The target is a DUF86 domain-containing protein from Inhella.

Target sequence: MKGTPHSVDEVLRHMLEAADEIIAFVQGMDAKAFEADRKTRNAAVRSLEVIGEAARNLQRHHPEFVELHPNLPLRAAAGMRNALIHGYFEVDWPQVWTTVVRDIPALRRQVQALLVSRA

Starting nanobody (VHH), numbered sequentially along the chain: QVQLQESGGGLVQPGGSLRLSCAASGRTFSDYAMGWFRQAPGKGREFVASISVISDSTDYTDSVKGRFTISRDNAKNTMYLQMNNLKPEDTATYYCARGIPFMISRRPSGYDHWGQGTQVTVSS

All structures and binding effects here are model predictions, and experiments might show something different.

## Round 1: S52Y + P101T

S52Y + P101T is predicted to be strongly deleterious. In the starting binder, S52 in CDR2 grazes target D103, and P101 in CDR3 rests against target A76 and G79. The variant has no reliable pose, so neither the added aromatic bulk nor the lost proline ring can be singled out.

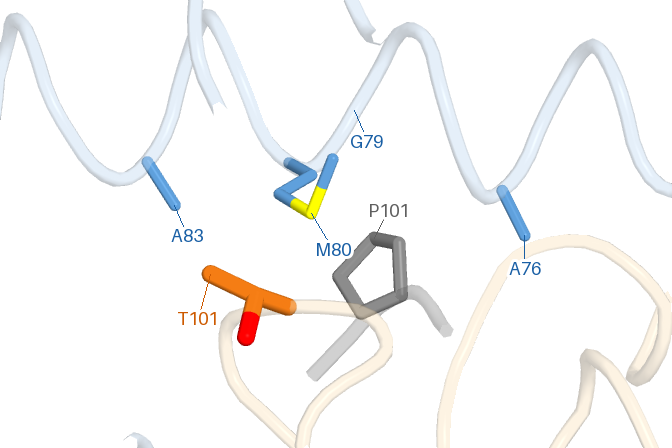
P101T near target A76, G79, M80 and A83, with the old side chain gray, the new one orange and target residues blue. Dashes in these pictures mark polar contacts in a single prediction; some don't hold up in repeat predictions, and the text doesn't count them.

## Round 2: I54L + G110Y

I54L + G110Y scores above the starting design and becomes the parent sequence. In CDR2, leucine keeps isoleucine's packing against target P73, A106 and L107 and also reaches D103. In CDR3, G110 only brushed target Q95, whereas tyrosine lies against D92 and hydrogen-bonds to the backbone of E90 and D92. Binder T58 also gains a backbone hydrogen bond to target R102. Anchoring the target's loop may help, but the mutations are not tested separately.

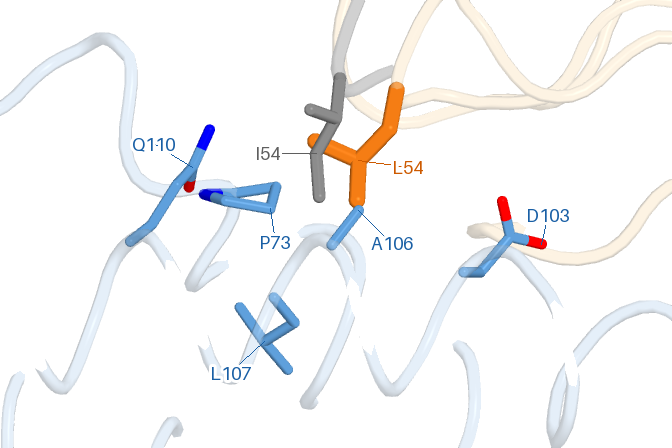
I54L beside target P73, D103, A106, L107 and Q110.

## Round 3: I100L + F102P

With I100L + F102P, the binder is much less likely to bind, by the model. In CDR3, residue 100 trades target A83 for H86. F102 covered target P73, A76, A77, M80, T99 and D103, while proline retains only A76 and M80. Reduced packing may matter, though either mutation could be responsible.

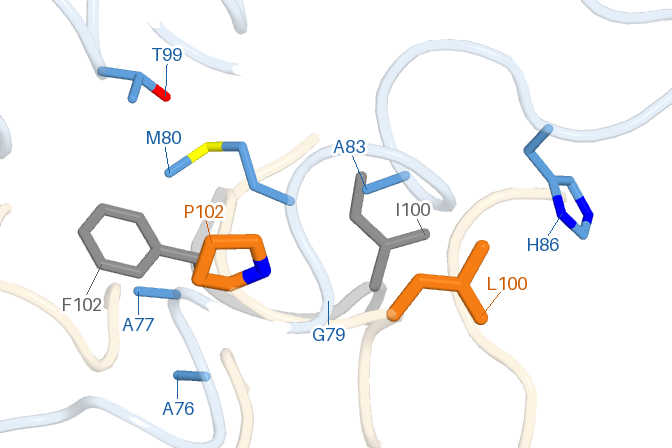
F102P and I100L with target A76, A77, G79, M80, A83, H86 and T99.

## Round 4: V53A + I100L

V53A + I100L scores far below the parent sequence. Binder V53 in CDR2 sat against target P73 and A76, and I100 against A83. The model cannot place the variant with confidence, so there are no new contacts to explain the drop.

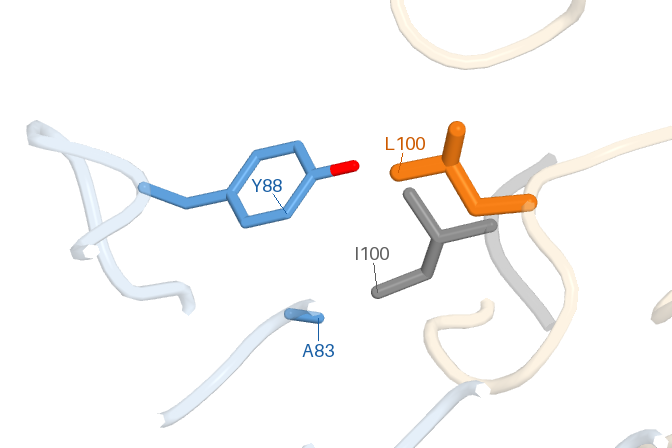
I100L near target A83 and Y88.

## Round 5: I100L

I100L alone is predicted to be deleterious. The side chain leaves target A83 for F89, while binder R107 loses its packing on target D92 and binder Y110 its hydrogen bond to that residue's backbone. Isoleucine branches closer to the main chain than leucine, and that shape may help position the rest of CDR3. This mutation plausibly contributes to the previous two losses.

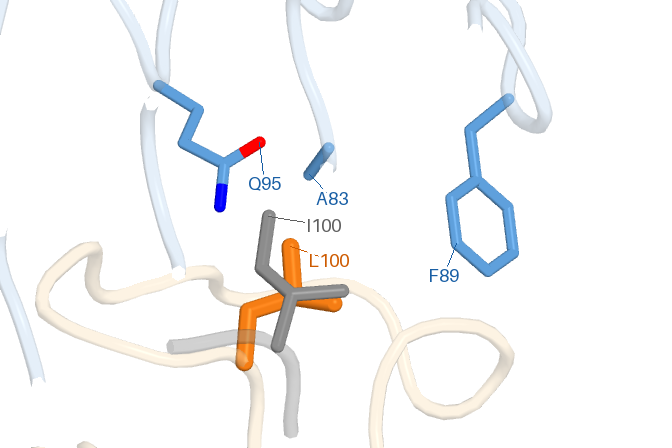
I100L among target A83, F89 and Q95.

## Round 6: T58Y + I104L

T58Y + I104L is far inferior by the score. Binder T58 in CDR2 made a backbone hydrogen bond to target R102, and I104 in CDR3 packed against target T98. Both mutations remove a β-branched side chain, which could alter the local backbone, but without a dependable pose the cause stays open.

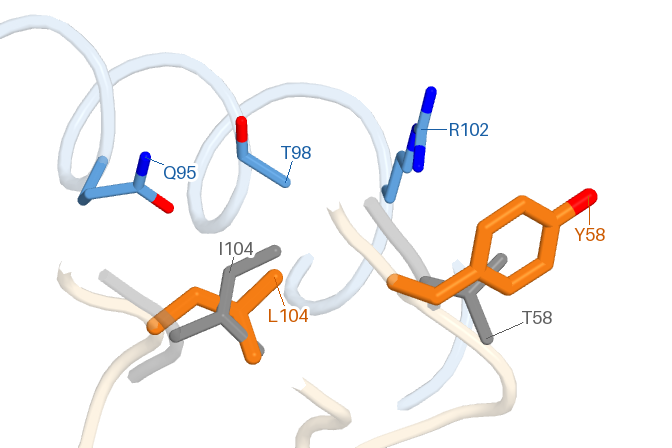
I104L and T58Y with target Q95, T98 and R102.

## Round 7: V53I + I100R

The model rates V53I + I100R much less likely to bind, and finds no convincing pose. Isoleucine adds bulk where binder V53 met target P73 and A76. Arginine puts a long, charged side chain where binder I100 met the small, nonpolar target A83. Either could disturb the fit.

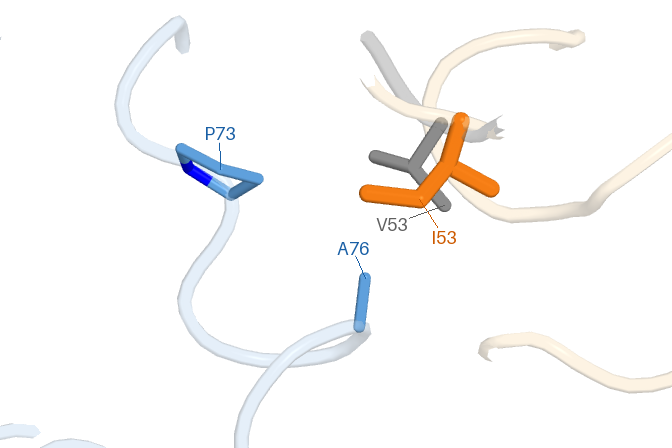
V53I next to target P73 and A76.

## Round 8: D56E + F102Y

D56E + F102Y is predicted to be highly deleterious. Binder D56 in CDR2 made a backbone hydrogen bond to target R102, and F102 occupied the largely nonpolar patch around target A76, A77 and M80. A tyrosine hydroxyl might be hard to accommodate there, but the variant's placement is too uncertain to tell.

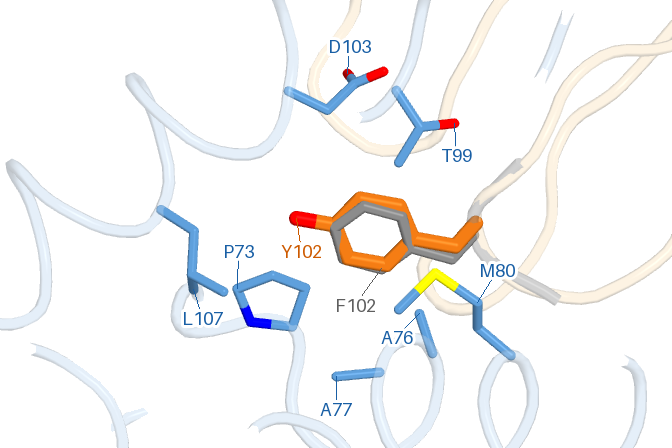
F102Y with target P73, A76, A77, M80, T99, D103 and L107.

## Round 9: V53A + F102P

V53A + F102P scores far above the parent sequence and replaces it. Alanine only skims target P73 and A76, where valine packed. Proline lies against target A76, G79 and M80, giving up phenylalanine's wider reach. Binder L54 moves from target P73 and L107 onto A76 and A77, and binder S55 gains a backbone hydrogen bond to target D103.

The smaller side chains seem to let CDR2 settle onto surface that F102 used to cover. Each mutation scored poorly alongside I100L, so its effect may depend on its partner.

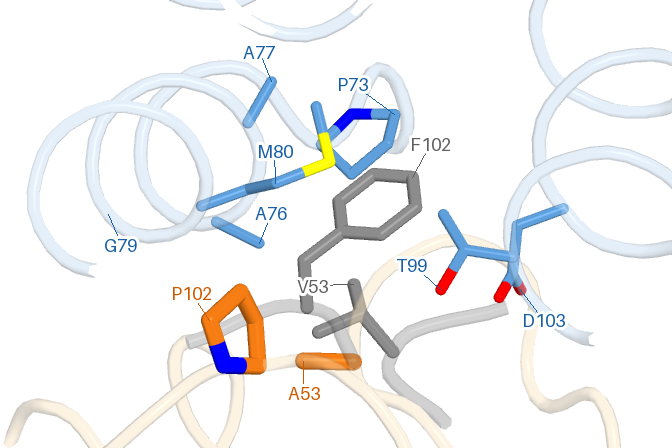
F102P and V53A with target P73, A76, A77, G79, M80, T99 and D103.

## Round 10: D31N + L54F

D31N + L54F falls far below the new parent sequence in score. In CDR1, asparagine still touches target R75 but lacks the charge for aspartate's salt bridge. Phenylalanine keeps leucine's contacts with target A76, A77 and D103 and adds P73 and M80, yet binder S55 loses its backbone hydrogen bond and packing with D103. The extra nonpolar contact apparently cannot make up for the lost polar interactions.

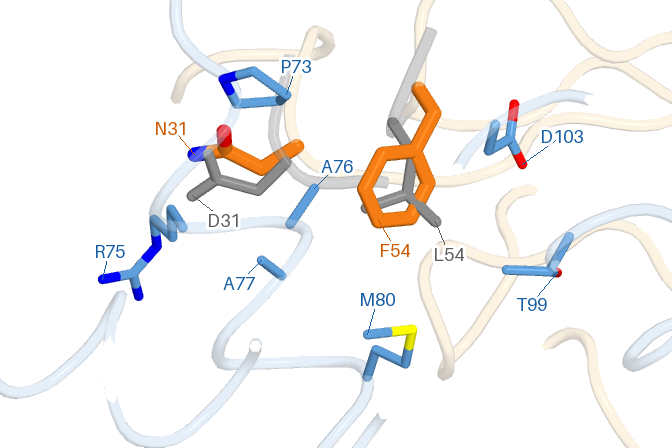
L54F and D31N with target P73, R75, A76, A77, M80, T99 and D103.

## Round 11: P101A

P101A is predicted to be beneficial and joins the parent sequence. Proline lay against target F89, whereas alanine packs on A83. Binder I100 leaves target Y88 and F89 for H86 and gains a backbone hydrogen bond to N82, while binder L54 reaches target M80. Removing the ring probably lets CDR3 fit more closely along the target helix.

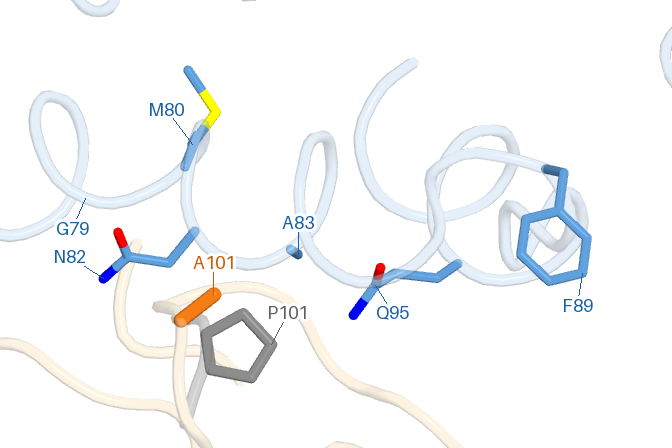
P101A among target G79, M80, N82, A83, F89 and Q95.

## Round 12: S105P

S105P makes binding much less likely, by the model. Binder S105 in CDR3 hydrogen-bonded to target D92, while proline, which has no hydrogen to donate, only grazes D92 and Q95. Binder I100 also loses target N82 and H86, and L54 loses M80, suggesting a disturbance that spreads beyond the mutated site.

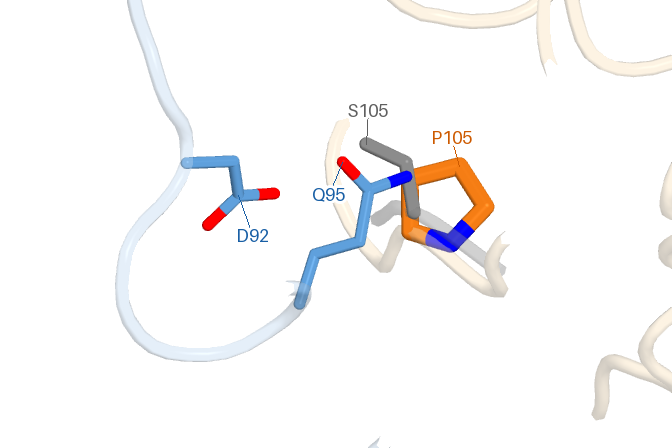
S105P near target D92 and Q95.

## Round 13: P102V

P102V is markedly inferior by the score. Valine keeps target A76 and M80 but loses G79. Backbone hydrogen bonds from binder I100 to target N82 and from binder S109 to target H86 disappear too. In this parent sequence, proline may hold CDR3 in a shape that supports those bonds.

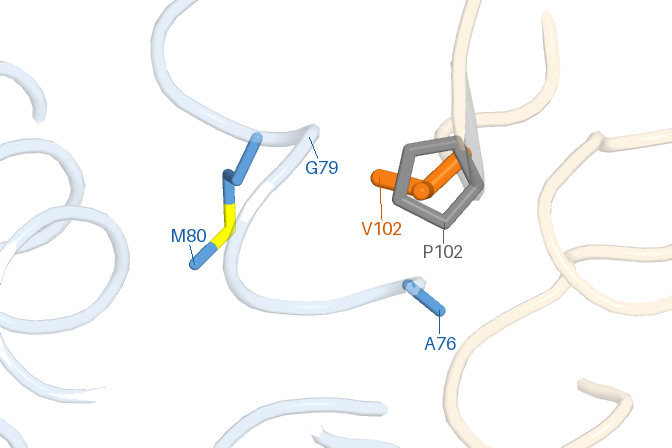
P102V against target A76, G79 and M80.

## Round 14: D59Y + I104M

D59Y + I104M scores below the parent sequence. Binder residue 59 in CDR2 hardly reaches target R102 as either aspartate or tyrosine. Methionine at 104 keeps the backbone hydrogen bond to target Q95 but loses isoleucine's packing on T98. That loss could explain the decline, as could removing a negative charge near the target's arginine.

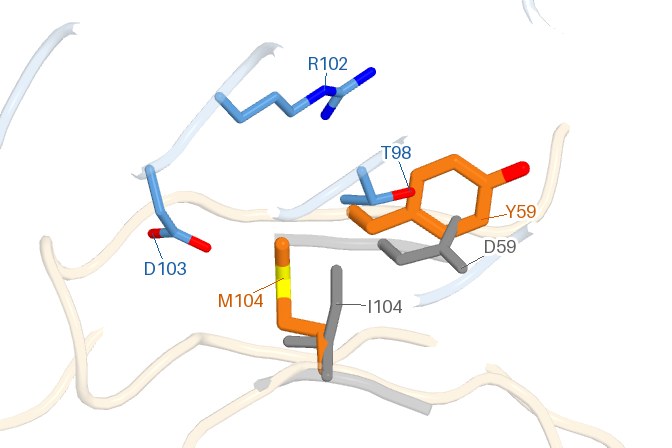
I104M and D59Y with target T98, R102 and D103.

## Round 15: D31N + L54S

D31N + L54S is predicted to be severely deleterious, with no trustworthy pose. Asparagine again removes the charge that paired with target R75. Serine is small and polar, probably a poor substitute for leucine against target A76, A77, M80 and D103. The two effects cannot be separated.

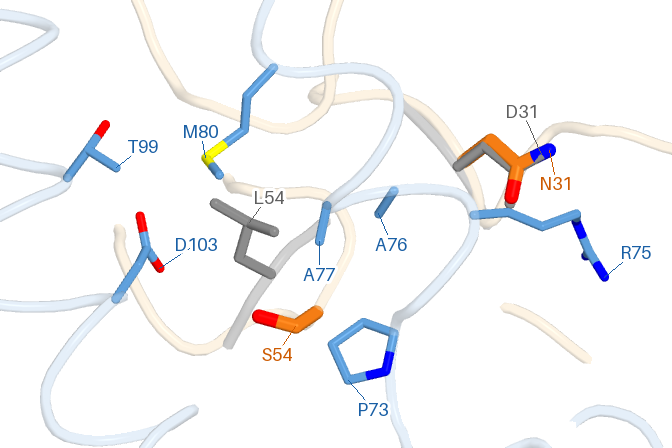
L54S and D31N, overlaid on the earlier design's pose, with target P73, R75, A76, A77, M80, T99 and D103.

## The resulting design

The best design is the parent sequence from round 11, carrying V53A + I54L + P101A + F102P + G110Y. It scores far above the start, and its predicted interface is confident.

Final sequence: QVQLQESGGGLVQPGGSLRLSCAASGRTFSDYAMGWFRQAPGKGREFVASISALSDSTDYTDSVKGRFTISRDNAKNTMYLQMNNLKPEDTATYYCARGIAPMISRRPSYYDHWGQGTQVTVSS

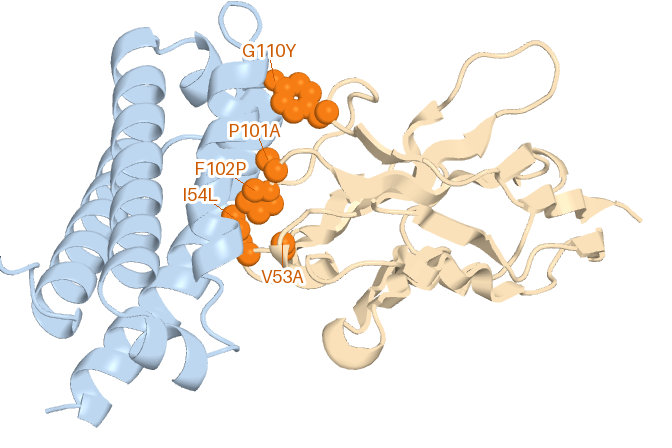
The whole final complex, with the target pale blue, the binder pale orange and side chains that differ from the start as orange spheres.

## What this target wants

The predictions favor compact nonpolar side chains against the target helices from A76 to L84. Binder L54 and P102 share target A76 and M80, binder A101 meets A83, and binder M103 bridges M80, A83, L84, Q95 and T99. Alanine at binder 53 suits this arrangement when paired with P102. Isoleucine is favored at binder 100, beside target H86, and possibly at 104, against target T98.

Polar partners surround this core. Binder D31 supplies a negative charge for target R75, and binder S52, S55 and S57 offer small hydrogen-bonding groups to target D103. The target's E90–D92 loop is held by a hydrogen bond from binder S105, a salt bridge from R107 and aromatic packing from Y110.

The clearest things to avoid are the binder mutations that score worse alone: I100L, P102V and S105P. Neutralizing D31, putting phenylalanine or serine at 54, and replacing I104 also look unfavorable, though that evidence comes only from paired mutations.